A tryptophan sits in a loop of the DUF374 domain-containing protein from an uncultured Fibrobacter species, close to two phenylalanines. This patch is the target site for a nanobody.

Target sequence: MASLWIKSLRVKLKTPDSFSPGILGIWHRDLLAATAAFKNWGVHAFISESGDGEIFATLAQQFGYIVTRGSSSHGASNIRHILDALQQGHFAGMALDGPRGPALQIKPGSLWLSQKSNRPLWMVSARYGAHFTLKTWDKFILPLPLTSIDIEIKYL

Starting nanobody: QVQLQESGGGLVQAGGSLRLSCAASGRTSSIYQMGWFRQAPGKEREFVATVLFDDNLKVYADFVKGRFTLSRDNAKNMVYLQMNSLKPEDTAVYYCGATLSGRLRLSAGEYDYWGQGTQVTVSS

Predicted structure:
């Protein structure tokens, strides 16, 4: 059911003139839109080891993401896998505001990863047609089936 | 069965420009993606630029830094790489590659068909 929902979304993607493999930084609230937008890109996604993270990891794998799980206790060793992928010329993806927020505040992890890998950090923004916004810390956005989503990627 | 033929290589001074072309023939309707790779002596084949045919998504290697522009002409089954502001470090054999895969491919080992290569030499 979630698979059909994501496939129904009408994504329009605008990339910068010099778009290269690097880190796709996304707000936590936009994770569903991102899943639709970057499906089958082979993006290396860094996803928390929480129960909600496990559900999202399973969904992302169905859409061609390569998932690396991490927690505060294992984060340092698992981030090495993401660094290796970036250095090999792949895309990586992570939430800018981390797994627990605060919402819309960039955590240092994505900036550190960009500096360490010497790869660009791309800011992903989403504009939605019909949608709901959940009453959660991140104000998570649920796009309605068949709605349009405009994705814009800019250098951060 | 897809055949690729590159052209447009040559010798140019640093700061100059070249335009590479890749002509695709055969079962071109099955191509999902075409791209350019380069190989300097003693080095592995390195990703330069690619275009995904379904949505015209273009991805460039970081070292390109806006100097190269990839374009395509669907009517002629052609992909072009306009290379500006060339540096001696850009000296390599440039290969056109194609894949029938339905996924974005950025590694040489993931491409199914290759041209013969065209030499680009940038003198200082």
């Amino acid at each position: 059911m979630a698979s059909l929902w994501i496939k129904s979304l009408r994504v329009k993607l605008k990339t910068p003139d010099s778009f290269s493999p690097g880190i796709l930084g996304i707000w936590h609230r936009d994770l569903l839109a991102a899943t639709a937008a970057f499906k089958n890109w082979g993006v290396h996604a860094f996803i928390s080891e929480s129960g909600d993270g496990e559900i999202f990891a399973t969904l992302a794998q169905q859409f061609g993401y390569i998932v690396t799980r991490g927690s505060s206790s294992h984060g340092a060793s698992n981030i090495r896998h993401i660094l290796d992928a970036l250095q090999q010329g792949h895309f990586a993806g992570m939430a800018l505001d981390g797994p627990r927020g605060p919402a819309l505040q960039i955590k240092p992890g994505s900036l550190w990863l960009s500096q360490k890998s010497n790869r660009p950090l791309w800011m992903v923004s989403a504009r939605y047609g019909a949608h709901f916004t959940l009453k959660t810390w991140d104000k998570f956005i649920l796009p309605l089936p068949l709605t349009s989503i405009d994705i814009e990627i800019k250098y951060l | 069965q897809v055949q690729l033929q590159e052209s447009g290589g040559g010798l140019v001074q640093a700061g100059g420009s070249l335009r590479l072309s890749c002509a695709a023939s055969g079962r071109t309707s099955s191509i999902y993606q075409m791209g350019w790779f380069r190989q300097a002596p003693g080095k592995e084949r390195e990703f330069v630029a690619t275009v995904l045919f379904d949505d015209n998504l273009k991805v460039y290697a970081d070292f390109v830094k806006g100097r190269f522009t990839l374009s395509r002409d669907n009517a002629k089954n052609m992909v072009y790489l306009q290379m500006n502001s060339l540096k001696p470090e850009d000296t390599a054999v440039y290969y056109c590659g194609a894949t029938l895969s339905g996924r974005l491919r950025l590694s040489a080992g993931e491409y199914d068909y290759w041209g013969q290569g065209t030499q680009v030499t940038v003198s200082s």

Every structure and outcome here is computed, with nothing measured in a lab. Numbering is sequential along each chain, and all mutations are in the nanobody.

Initially, CDR2 residues L57 and V59 and CDR3 residues R103, L104 and L106 rest on the target. Framework residues Y60 and G66 add backbone hydrogen bonds to target F19 and S18, respectively. This design is the first running best.

Problem: Could L57R, G102L and L104V give the binder a tighter hold on the target?

Solution: No, the predicted hold is far looser. Binder L57 and L104 both lie against target W41, while G102 grazes target N40. The mutant has no reliable pose. Adding charge and shortening a leucine may spoil the nonpolar fit, but the three effects cannot be separated.

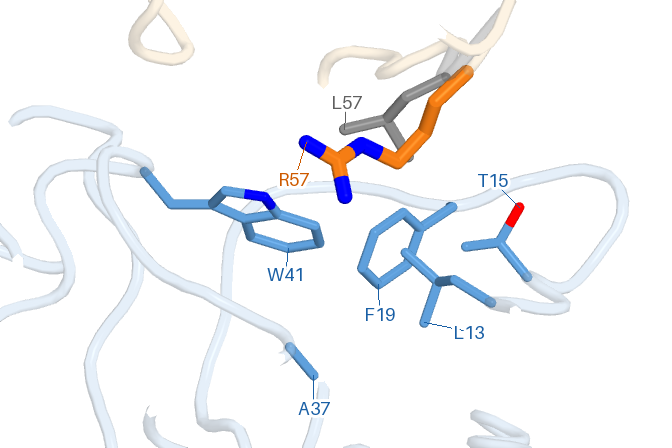
L57R overlaid on the earlier pose near target F19 and W41, with the old side chain gray, the new one orange and target residues blue. The close-ups each come from a single predicted structure, whose polar contacts are dashed; the discussion ignores those that don't recur across predictions.

Problem: Would L57F with L106I be a step backward?

Solution: Yes, predicted binding worsens greatly. Binder L57 normally meets target F19 and W41, and L106 meets target F91. Both replacements are hydrophobic, yet no dependable pose emerges, suggesting that shape matters too.

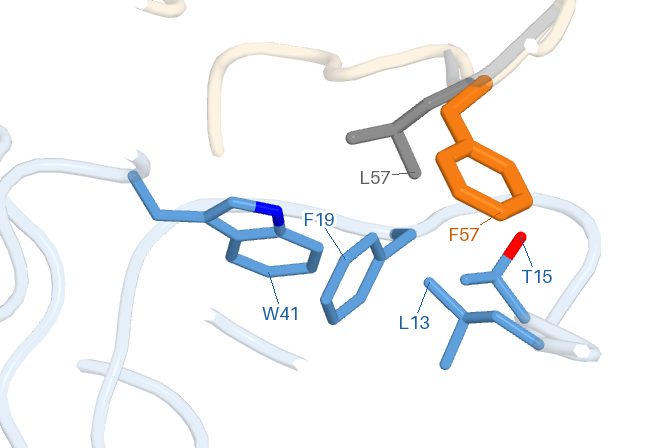
L57F overlaid on the earlier pose beside target F19 and W41.

Problem: Predict the direction in which S107A shifts affinity.

Solution: Downward; affinity likely drops. Binder S107, in CDR3, brushes target H90, whereas alanine makes no lasting contact. So faint a contact explains little, though the hydroxyl might help shape the loop.

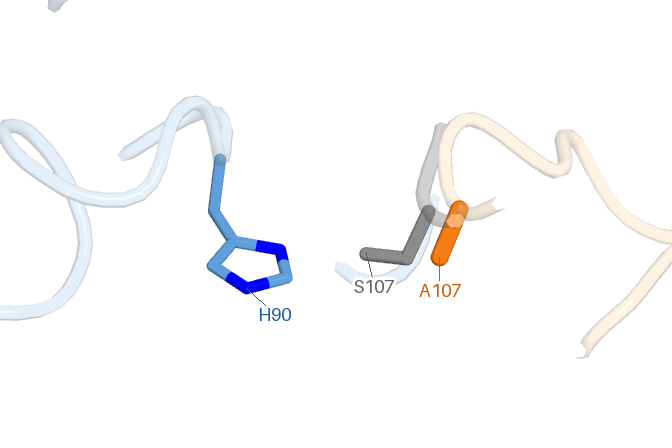
S107A near target H90.

Problem: Does L57F alone represent an improvement in binding?

Solution: No, a large predicted regression. The leucine's packing against target F19 and W41 gives way to an uncertain placement. A rigid ring probably fits poorly between these aromatics, and this mutation could by itself account for the L57F/L106I result.

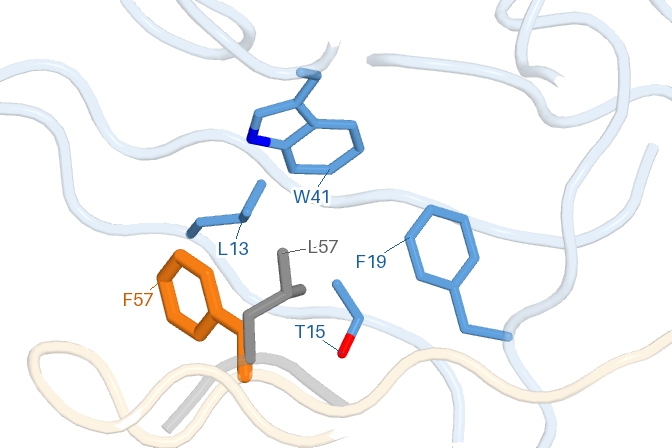
L57F on the earlier pose, with target L13, T15, F19 and W41.

Problem: Any binding penalty from L57K, R103W and L104P?

Solution: Yes, a heavy predicted penalty. Binder R103 lies against target N40, and L104 forms a backbone-to-backbone hydrogen bond with it. The mutant finds no convincing pose. Proline lacks an amide hydrogen and may disrupt that bond, though the charge at 57 or the bulk at 103 could also contribute.

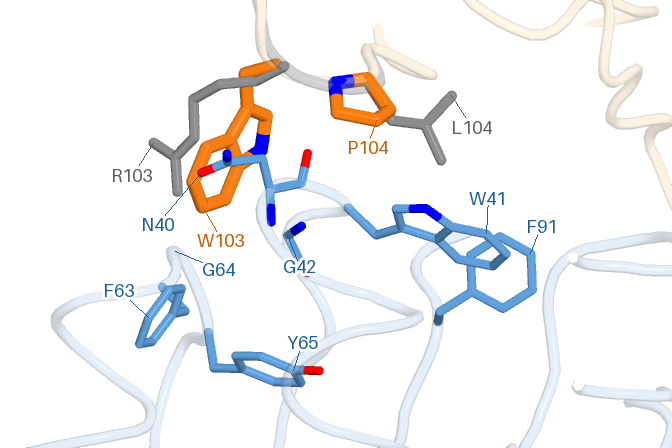
R103W and L104P overlaid on the earlier pose near target N40, W41 and F91.

Problem: Is V59A predicted to improve on the running best?

Solution: No, it is a long step backward. Binder V59 nestles against target P21 and F91, and with alanine the pose becomes unreliable. Removing two methyl groups probably leaves a gap in this nonpolar contact.

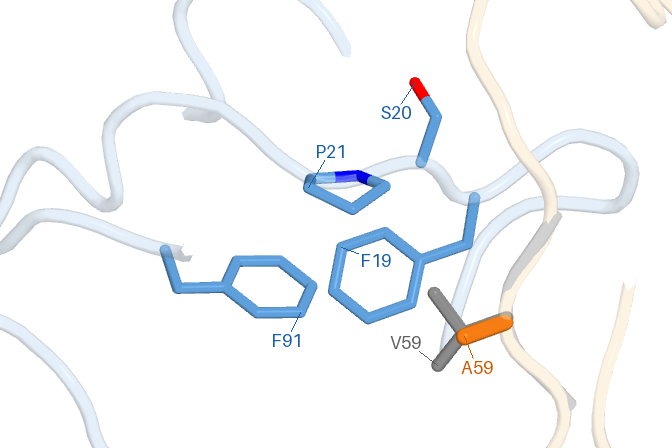
V59A overlaid on the earlier pose near target P21 and F91.

Problem: Could L104Y tighten the binder's hold?

Solution: No, the modelled hold is much looser. Binder L104 fits against target W41 and F91 while its backbone bonds to N40. Tyrosine yields no trustworthy pose, perhaps because its long ring displaces that backbone.

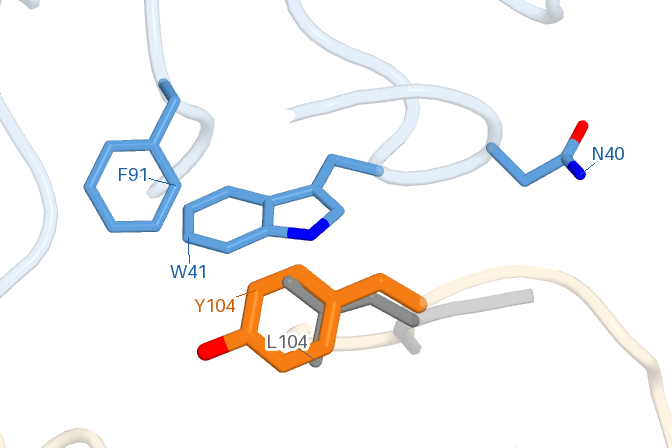
L104Y with target N40, W41 and F91.

Problem: Would L104F, L106V and S107D set this binder back?

Solution: Yes, predicted binding worsens sharply. Both binder leucines contact target F91, and S107 skims target H90. After one leucine grows, the other shrinks and the serine gains a charge, no clear pose remains. The result echoes L104Y, although any of the three could be responsible.

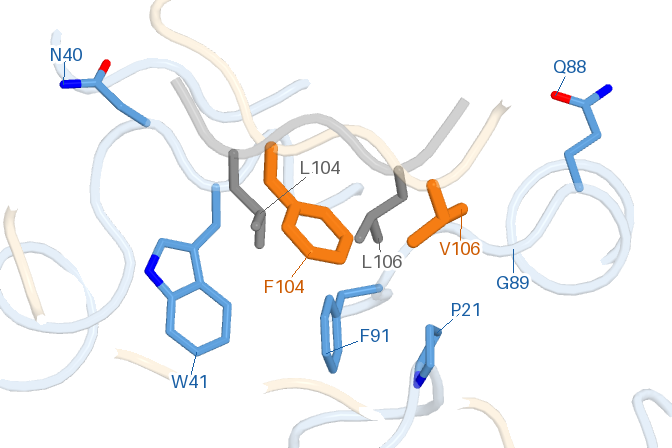
L104F and L106V near target N40, W41 and F91.

Problem: Which way do L57F and R103F together shift affinity?

Solution: Neither way; affinity is likely about unchanged. The pose, however, is different. Binder position 57 leaves target F19 and W41 for W27, R29, D138 and K139. Position 103 leaves target N40 for S125, A126, R127, D150 and E152. This is no evidence that F57 suits the original site, and the starting design remains the running best.

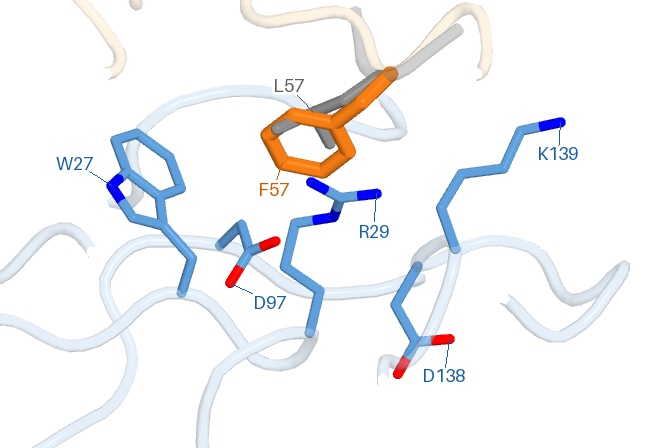
L57F, with the old binder overlaid on the new pose, near target W27, R29, D138 and K139.

Problem: Does the Y32S mutant represent an improvement in binding?

Solution: Yes, a predicted improvement. Neither tyrosine nor serine at this CDR1 position keeps a steady contact with the target, so contacts do not explain the gain. Y32S is carried forward in the new running best.

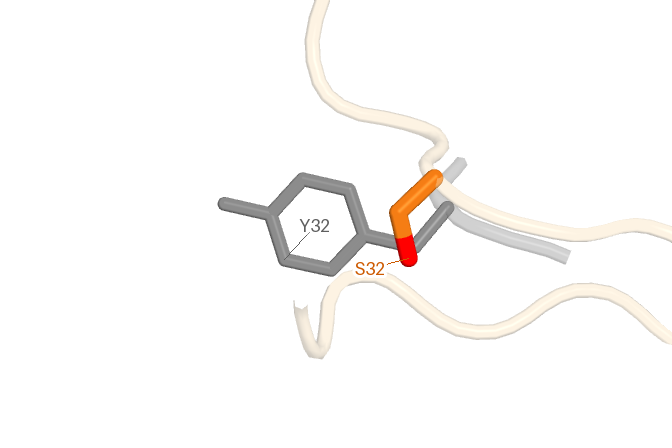
Y32S, with no target residue close enough to draw.

Problem: Any binding penalty from K58R, L106P and G109D?

Solution: Yes, a severe one is predicted, and the pose is no longer well defined. Binder K58 only grazes target F19 and G109 has no stable contact, but L106 rests on target F91. Proline could both remove that packing and kink CDR3, although it is not tested alone.

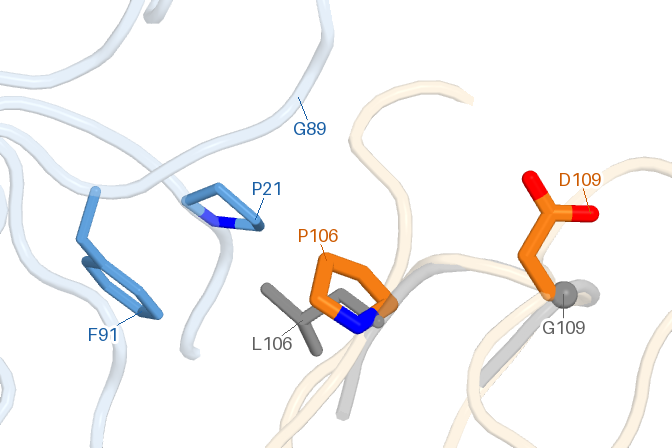
L106P and G109D overlaid on the earlier pose near target P21, G89 and F91.

Problem: Is L106W predicted to be an improvement on the running best?

Solution: No, a major step backward. The leucine's contact with target F91 gives way to a doubtful pose. Tryptophan's double ring may simply be too large for this spot.

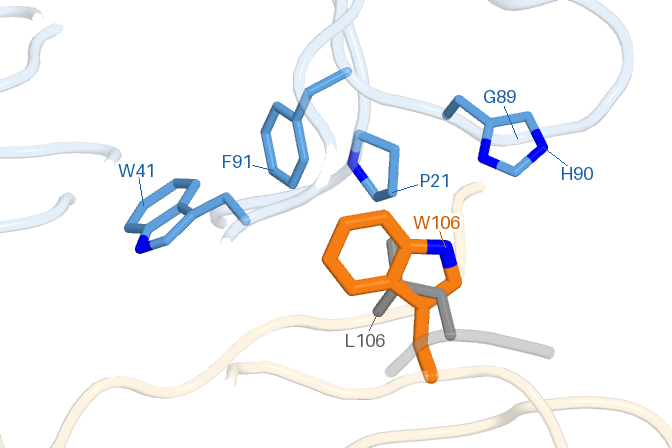
L106W among target P21, W41, G89, H90 and F91.

Problem: Could R103Q and L104G give the binder a firmer hold?

Solution: No, the expected hold is far weaker, with no credible pose. Both original residues engage target N40. Glycine also removes the side chain that covers target W41 and F91 and makes the loop more flexible, so it is the likelier cause.

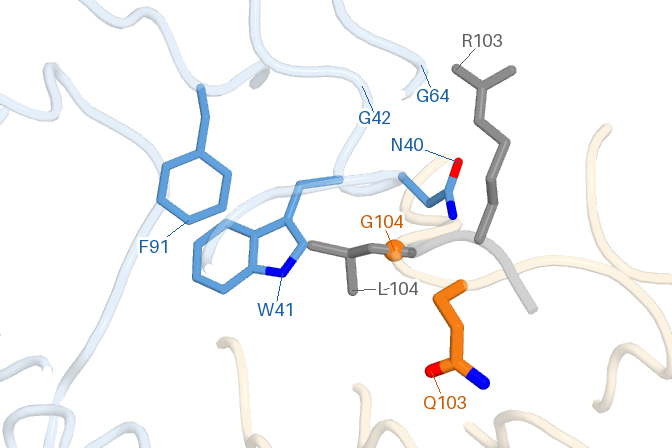
R103Q and L104G overlaid on the earlier pose near target N40, W41 and F91.

Problem: Would L52R, F53L and L106F be a step backward?

Solution: No, a predicted step forward. Binder F106 keeps the contact with target F91, plausibly as a good ring-to-ring fit. In CDR2, position 52 goes from no steady contact to brushing target K39 and W41, while 53 still has none. Binder V59 gains target F19 and S20, and L104 loses target F91. No single mutation can claim the credit, and all three join the running best.

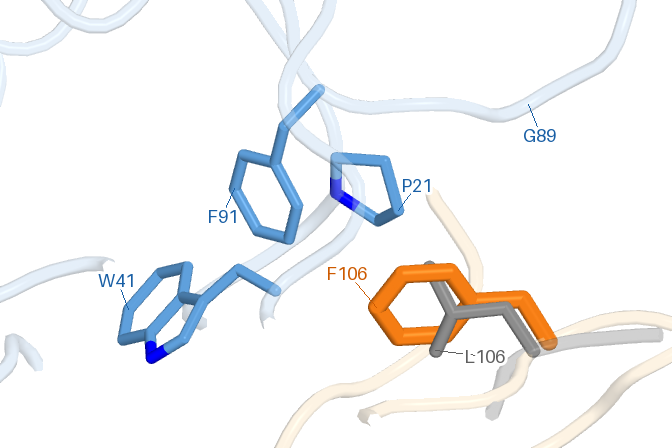
L106F near target P21, W41, G89 and F91.

Problem: Predict the direction in which G102E and R103Q shift affinity.

Solution: Upward; affinity likely rises. Binder E102 only skims target N40, as glycine did. Q103 still lies against N40 and adds a hydrogen bond to the backbone of target G64, while binder V59 loses target F19. The glutamine's amide may explain the gain, though it is not isolated. Both mutations are kept, and the result further implicates L104G in the earlier R103Q mutant.

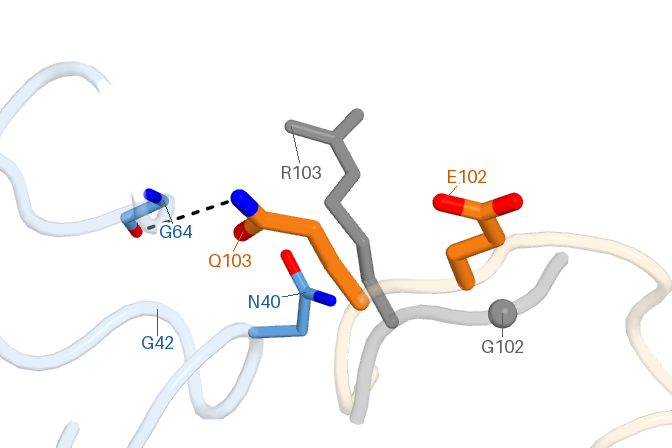
G102E and R103Q near target N40, G42 and G64.

Problem: Does the mutant with R52L and F106D represent an improvement in binding?

Solution: No, a steep predicted regression, without a settled pose. Restoring leucine at 52 removes an arginine that only grazes target K39 and W41, whereas F106D puts a charge against target F91. The aspartate is the more probable cause, since leucine at 52 supports a pose in earlier designs.

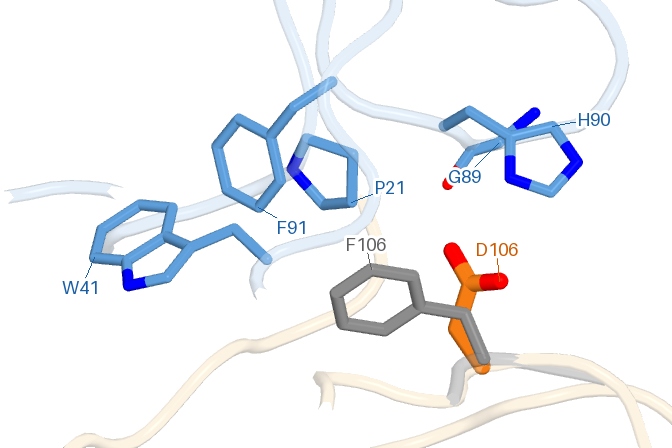
F106D overlaid on the earlier pose near target P21, W41 and F91.

The best design overall carries Y32S, L52R, F53L, G102E, R103Q and L106F. It is predicted to bind far better than the start, with a confidently modelled interface.

Final nanobody: QVQLQESGGGLVQAGGSLRLSCAASGRTSSISQMGWFRQAPGKEREFVATVRLDDNLKVYADFVKGRFTLSRDNAKNMVYLQMNSLKPEDTAVYYCGATLSEQLRFSAGEYDYWGQGTQVTVSS

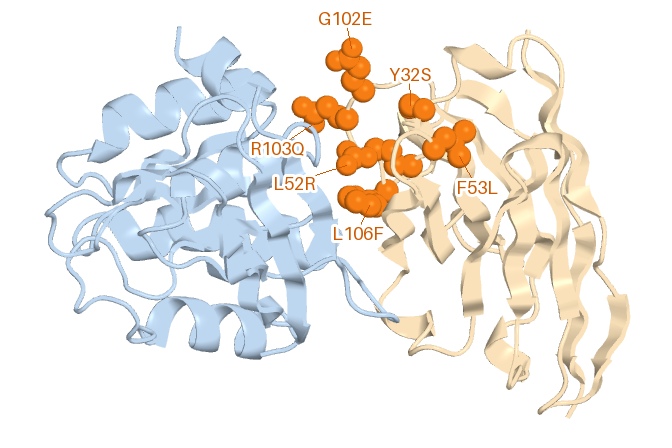
The final complex, with the target pale blue, the binder pale orange and side chains that differ from the start as orange spheres.

The predictions favor closely sized hydrophobic side chains on this target's aromatic patch. That means binder L57 against target F19 and W41, V59 against S20, P21 and F91, L104 against W41, and phenylalanine or leucine at 106 against F91.

They also favor retaining the backbone hydrogen bonds from binder Y60, G66 and L104 to target F19, S18 and N40, respectively. Glutamine at 103, alongside E102, adds a bond to target G64. Serine is preferred over tyrosine at 32 and over alanine at 107, for reasons the contacts leave unclear.

At this site, the predictions argue against phenylalanine at 57, alanine at 59, tyrosine at 104 and tryptophan at 106. Charges at 57 or 106, proline at 104 or 106, and glycine at 104 also look best avoided, though that evidence comes only from combined mutations.